A tryptophan marked one end of the binding site on this target, a PAS domain-containing protein from Sneathiella. Polar side chains lay on one side of its ring and a hydrophobic stretch on the other. All structures and outcomes described here were predicted rather than measured, and real binding may differ.

Target sequence: MVFNMLLTSSSSQISEIVSQGYNYWMSCRGDREMPRWSDIDPAQFKPLLPSAIVTHVLRDPLDFVEMITGENILERSNSNSMRRNWRNFPGREPGSKIWEAFEKIVVTKTANFSEIPYVGPHKEFLKVHTVSCPISNDGETVNKILSFVDYVSQTDEDLEKEVASNSTNSLNYRPGL

Starting 76-residue minibinder: MDNDEYIKLSKLSFNSDGLYEKFIKFFAKLLGKSEEEIKELLSEEEFEKLKKEFKNYSIASFIFIVFFEIDKKIEE

Predicted structure:
Amino acid sequence: MVFNMLLTSSSSQISEIVSQGYNYWMSCRGDREMPRWSDIDPAQFKPLLPSAIVTHVLRDPLDFVEMITGENILERSNSNSMRRNWRNFPGREPGSKIWEAFEKIVVTKTANFSEIPYVGPHKEFLKVHTVSCPISNDGETVNKILSFVDYVSQTDEDLEKEVASNSTNSLNYRPGL
Amino acid sequence: MDNDEYIKLSKLSFNSDGLYEKFIKFFAKLLGKSEEEIKELLSEEEFEKLKKEFKNYSIASFIFIVFFEIDKKIEE
């Protein structure tokens, strides 16, 4: 599937998936630390659905299961991690970088921003930007994590560098962590 | 479950015969429930209403929408 709404050549528009997803999550939580699952309405972020993941947080013991994944992510991924317990999934098990990031989300009840190298089958992509946002039905225990994923191509990277080099004392974009 | 079942479902059209039953089978596997349990969470009338609302989106996005509908009811 091709997302014509995402075919613009501007790197700011591709980077906007993470920003738009985070801003939506922020709007849902209001003054609380985290929104409830009932506060999340997919009709309000329809254009982001192809770039979203819903992860369930299991307890006793702590574990993560990616329940549903947007089609852009599926098309661009080497991993078959949907519906797999991370404890039994190489590269996501306790001690891995992604496990530690998600454990931190659970403990701190805060969103996590990530930038990692792209390792999927599409050679035009260089890196992946994500934000992973906690959800809690009782305001205390994180029971789901809603993530938004953006893929940065060589063309996108070149545009980011061009924009930065055109500014005196250029500001480097870094996702908030 | 593997990604092939999701991909096969996502390639259907909104006009496919037995689409509701195919969605029920998919979500039963995804959520570890019986098909009867999934039908109790999402009736065919509710499914058709969701189809109407999301008629201009891809089947893949619609699968995501239906996930939200069912999973919210599980959380209730």

The binder's fifth helix ran across target L49 and V54 to that tryptophan, W37, while its first two helices met the surface around target I68, M82 and R83. Each candidate was made from the best design so far, called the template, and compared with it.

## Candidate 1: F64I

F64I replaced a fifth-helix phenylalanine that touched target L49, A52, V54, I68, T69 and G70. With this substitution, predicted affinity rose. The isoleucine kept only L49, while binder S61 gained contact with that same leucine and binder M1 with target M82. The smaller side chain may have let the helix settle more comfortably. F64I entered the template.

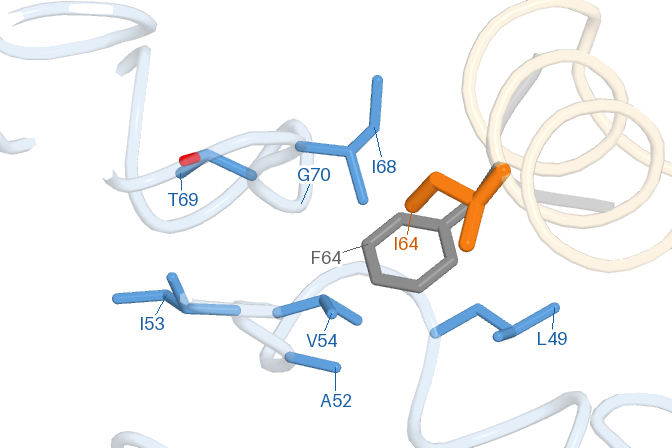
F64I near target L49, V54 and I68, with the old side chain in gray, the new in orange and target residues in blue. Throughout, dashed lines are the polar contacts of just the one model drawn; the discussion ignores those that don't recur across predictions.

## Candidate 2: F67Y

F67Y added a hydroxyl to a fifth-helix ring lying against target W37, V54, M67 and I68. On this prediction, binding would be about the same. The tyrosine gave up M67 and hydrogen-bonded to target H56, which lost its bond to binder D71. That exchange probably brought no net benefit, and F67 stayed.

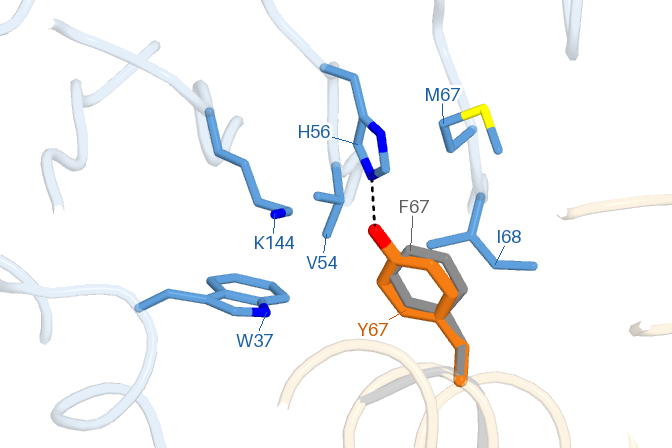
F67Y among target W37, V54, H56, M67 and I68.

## Candidate 3: Y57L and E75D

Y57L changed a loop residue resting on target K46. E75D shortened a fifth-helix acid that touched target W37, hydrogen-bonded to N137 and N143, and formed a salt bridge with K144. Owing to the pair, the modelled complex strengthened. The leucine still met K46, and the aspartate kept those interactions, losing only nonpolar contact with K144. Smaller side chains may have done the same work more economically, though neither substitution was tested alone. Both joined the template.

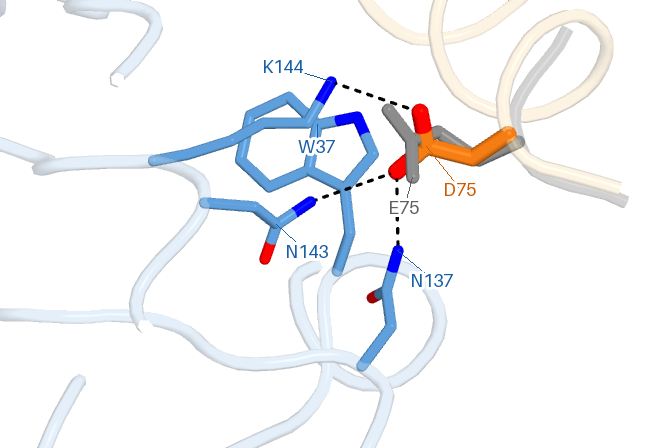
E75D beside target W37, N137, N143 and K144.

## Candidate 4: M1S and I7K

M1S replaced the binder's first residue, which touched target M82, and I7K changed a first-helix position with no lasting target contact. The variant was predicted to be about as good a binder as the template. The serine grazed target N80 and the lysine target L74. Binder D2 and N3 picked up the M82 contact, perhaps compensating for the methionine. Neither substitution was kept.

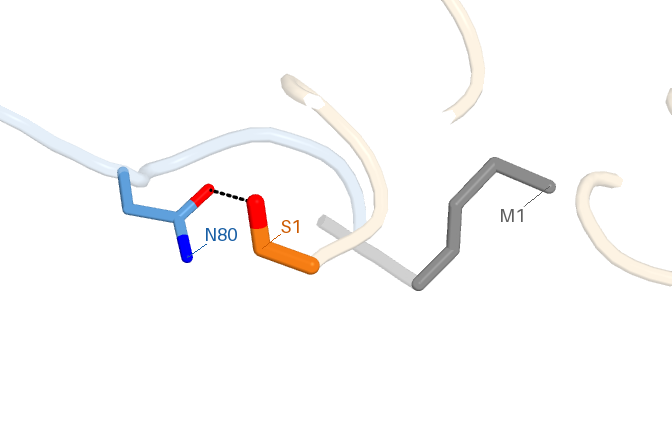
M1S near target N80, with the old binder laid onto the new pose.

## Candidate 5: N3Q

N3Q lengthened a first-helix amide that touched target L74 and N80 and hydrogen-bonded to the S79 backbone. Computed target engagement was comparable to the template's. The glutamine lost that bond but also reached target M82, apparently an even trade. N3 stayed.

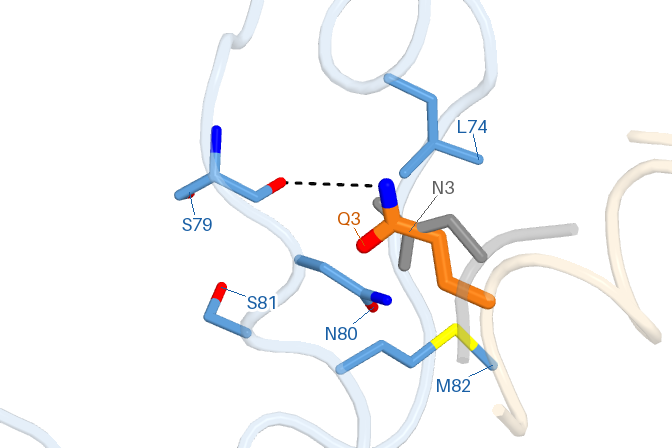
N3Q beside target L74, S79, N80 and M82.

## Candidate 6: I65T and F68I

I65T and F68I both altered the fifth helix, where the isoleucine had touched target P42 and L49, and the phenylalanine target W37, I40, P42 and V54. This sequence was predicted to bind with essentially unchanged tightness and was set aside. The threonine let go of L49 and the new isoleucine of I40, while the backbone of binder E53 bonded to target K46. Enough hydrophobic contact presumably survived.

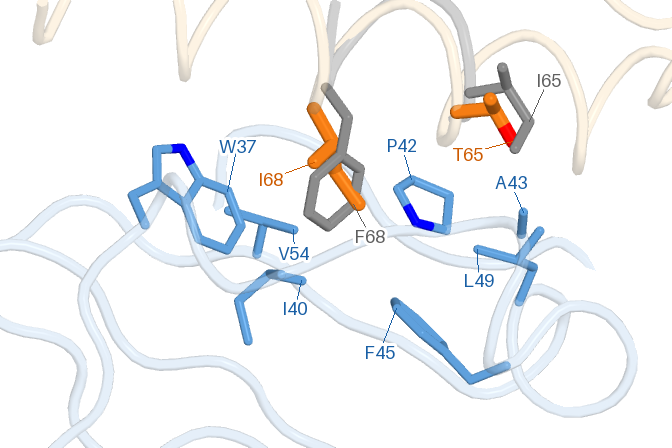
I65T and F68I near target W37, I40, P42, L49 and V54.

## Candidate 7: K72E

K72E reversed the charge of a fifth-helix lysine that lay against target W37 and hydrogen-bonded to the I40 backbone. With the binder so modified, predicted affinity held steady. The glutamate lost the bond but touched target W37 and S38, suggesting that positive charge was dispensable here. The template kept K72.

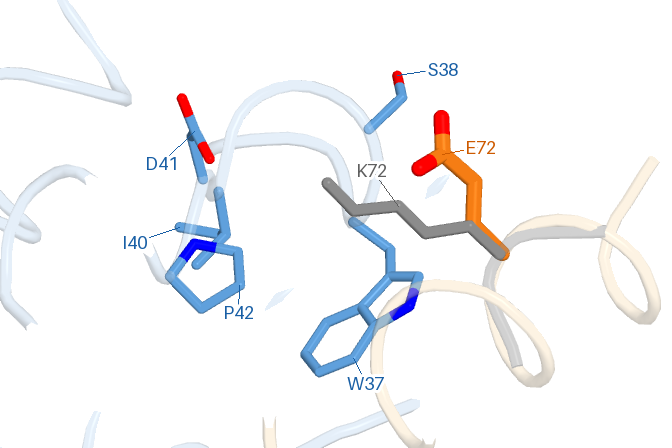
K72E beside target W37, S38 and I40.

## Candidate 8: M1Y and F67D

M1Y replaced the methionine touching target M82, and F67D put an acid in place of the ring that met target V54, M67 and I68. On this prediction, the pair would make binding weaker, so it was dropped. The tyrosine added target L74. The aspartate kept I68 and formed a salt bridge with target R83, but lost V54 and M67. Bringing charge to a hydrophobic patch was the likelier cost, although neither substitution was isolated.

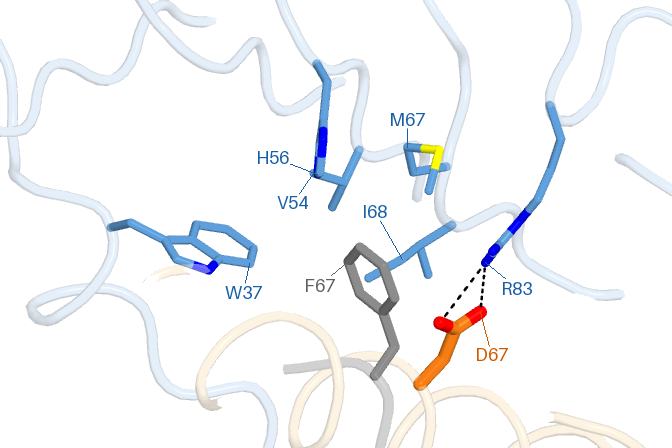
F67D among target V54, M67, I68 and R83.

## Candidate 9: I7K

I7K alone replaced the first-helix isoleucine that had no stable partner on the target. The modelled complex stayed about as strong as before. The lysine only brushed target L74, probably too peripheral a contact to matter, and distant binder D75 lost its bond to target N143. I7 remained.

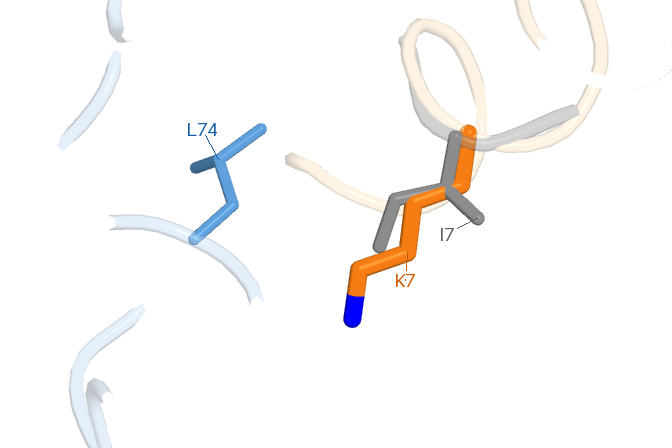
I7K near target L74.

## Candidate 10: L57G and F67L

L57G removed the loop side chain resting on target K46, and F67L replaced the ring against target V54, M67 and I68. The variant was predicted to be a far worse binder than the template and was discarded. The glycine held no contact, the leucine missed M67, and binder D71 lost its links to target W37 and K144. Either a looser loop or the missing ring could have contributed.

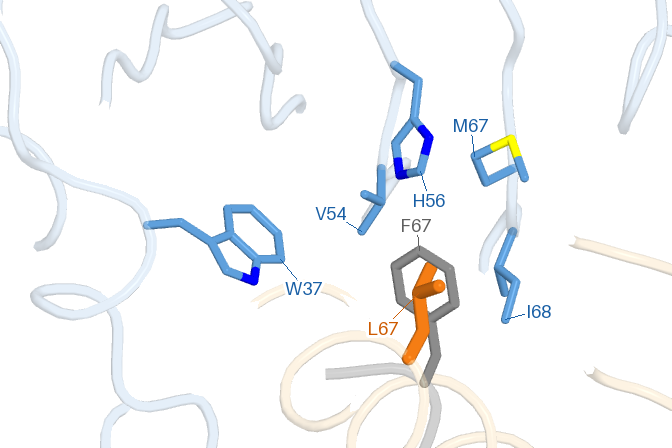
F67L among target W37, V54, M67 and I68.

## Candidate 11: G32E

G32E gave a side chain to a binder loop position that scarcely reached target R83. Expected engagement of the target remained similar to the template's. The glutamate lay against R83 and formed a salt bridge with it, but competition from water may have left that pairing worth little. It was not adopted.

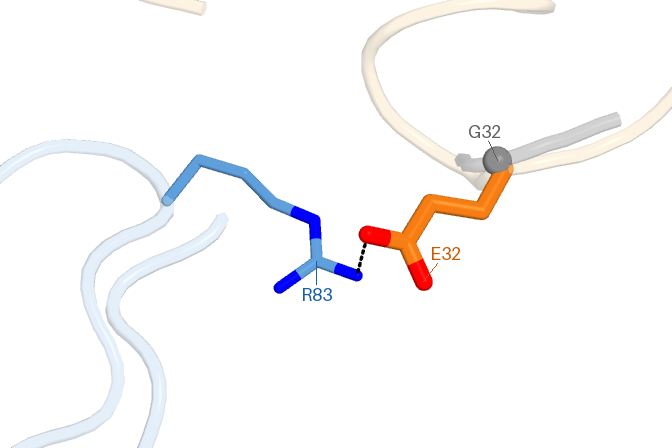
G32E beside target R83.

## Candidate 12: F67H

F67H put a smaller, more polar ring where phenylalanine touched target V54, M67 and I68. The sequence was predicted to bind much more loosely and went no further. The histidine lost V54, and binder Y6 and F26 both lost target I68. Aromatic character alone seemed insufficient without phenylalanine's size and hydrophobicity.

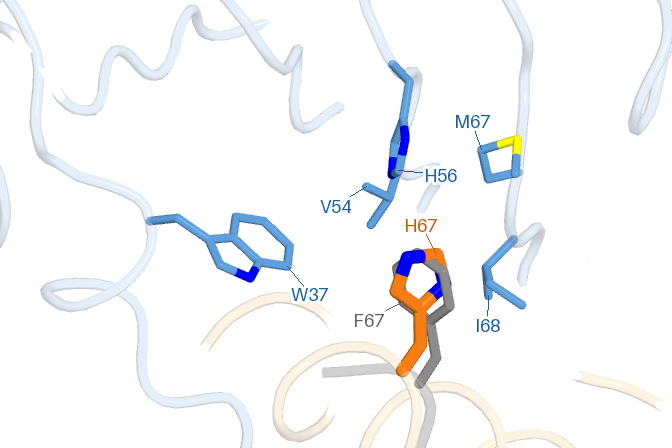
F67H among target V54, H56, M67 and I68.

## Candidate 13: K72H

K72H replaced the lysine that touched target W37 and bonded to the I40 backbone. Through this substitution, computed affinity hardly moved. The histidine preserved both interactions and added a hydrogen bond to the W37 backbone. Lysine, glutamate and histidine all reached the tryptophan, which may explain their similar showing. K72 again stayed.

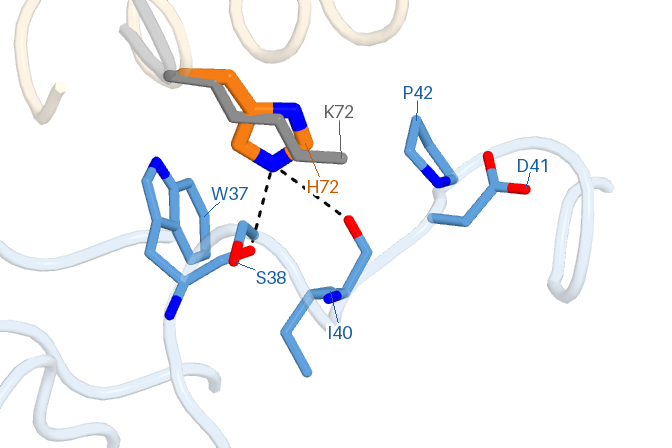
K72H beside target W37, S38 and I40.

## Candidate 14: F67L and F68R

F67L and F68R removed neighboring fifth-helix rings, the first touching target V54, M67 and I68, the second target W37, I40, P42 and V54. On this prediction, binding would be far weaker, and neither was kept. The arginine bonded to the target backbone at W37, S38 and I40 but left V54. The leucine missed M67, and binder D71 lost its bonds to target W37 and K144. The new hydrogen bonds apparently could not offset those losses.

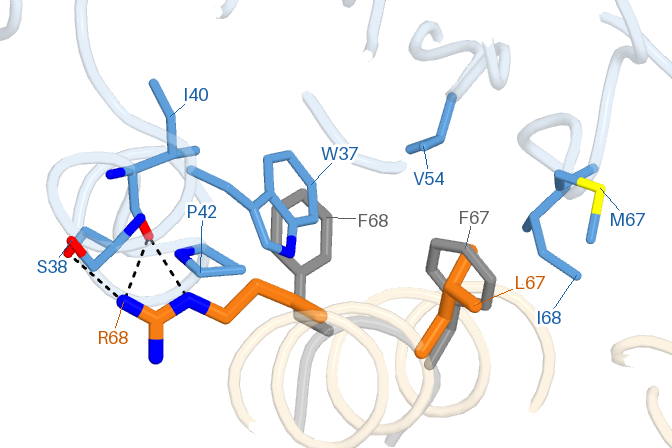
F67L and F68R near target W37, S38, I40, V54 and M67.

## Candidate 15: D2N

D2N neutralized an acid in the binder's opening loop that only skimmed target N80 and M82. The predicted complex held together about as before. The asparagine touched the same residues just as lightly, so its charge probably mattered little. D2 was retained.

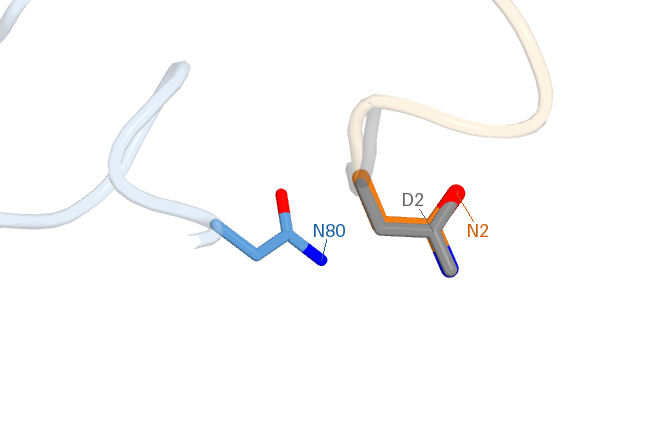
D2N near target N80.

## Candidate 16: I65S

I65S put a small polar residue where the fifth helix met target P42 and L49. The variant was expected to bind about as well as the template and did not replace it. The serine kept only P42, while binder E53 gained a salt bridge and a backbone hydrogen bond with target K46. As in the threonine-containing candidate, this nearby adjustment may have compensated.

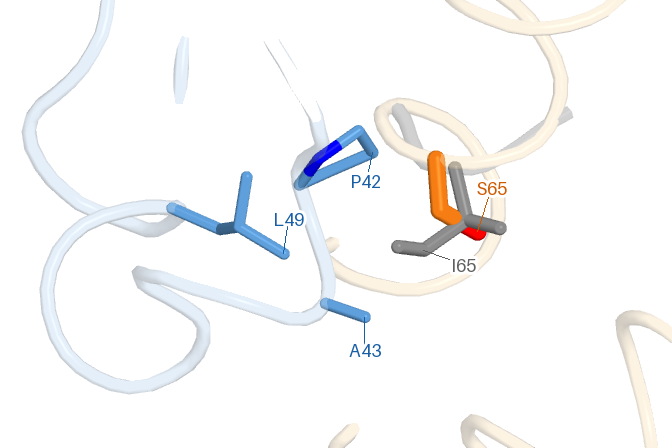
I65S beside target P42, A43 and L49.

## Candidate 17: F67L

F67L alone exchanged the ring against target V54, M67 and I68 for a branched hydrophobic side chain. This sequence was predicted to bind far more loosely and was rejected. Once more the leucine missed M67, and binder D71 lost its hydrogen bond to target W37. F67L was thus enough to cause a large predicted loss without L57G or F68R. The ring probably both filled the patch and helped position D71.

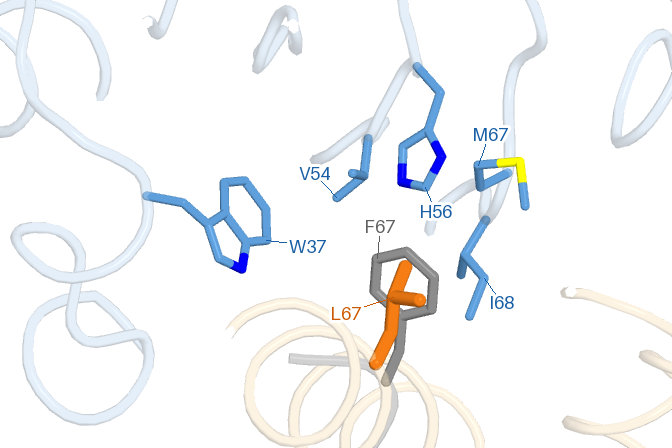
F67L among target W37, V54, H56, M67 and I68.

## What the predictions favored

The best design was candidate 3, which carried F64I, Y57L and E75D. It was predicted to bind better than the starting design, with a confidently modelled interface.

Final sequence: MDNDEYIKLSKLSFNSDGLYEKFIKFFAKLLGKSEEEIKELLSEEEFEKLKKEFKNLSIASFIIIVFFEIDKKIDE

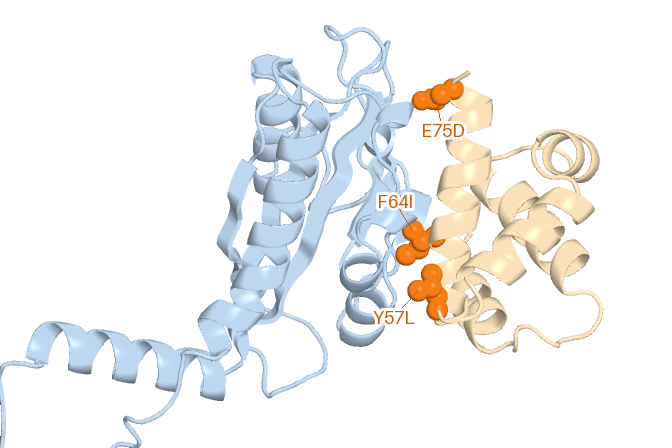
The final complex, with the target in pale blue, the binder in pale orange and the side chains from Y57L, F64I and E75D as orange spheres.

The predictions favored a helix with a large aromatic residue at binder position 67, over target V54, M67 and I68. Phenylalanine and tyrosine both served. At binder position 64, beside target L49, isoleucine was preferred to phenylalanine despite touching less of the target.

At the polar end, the best design set its acids D71 and D75 against target K144, with D71 also bonding to target W37 and H56, and D75 to target N137 and N143. Aspartate at 75 was favored jointly with leucine at 57, which rested on target K46. Binder Y6, F26 and L30 covered the flank around target M67 and I68, though they, like D71, were never varied.

Binder position 65 tolerated small polar residues, 68 accepted isoleucine alongside I65T, and 72 took either charge. Substitutions at binder positions 2, 3, 7 and 32 brought no predicted gain, even with a new salt bridge. The clearest choices to avoid were leucine and histidine at binder position 67. Aspartate there and arginine at 68 were also suspect, but each appeared only in a losing pair.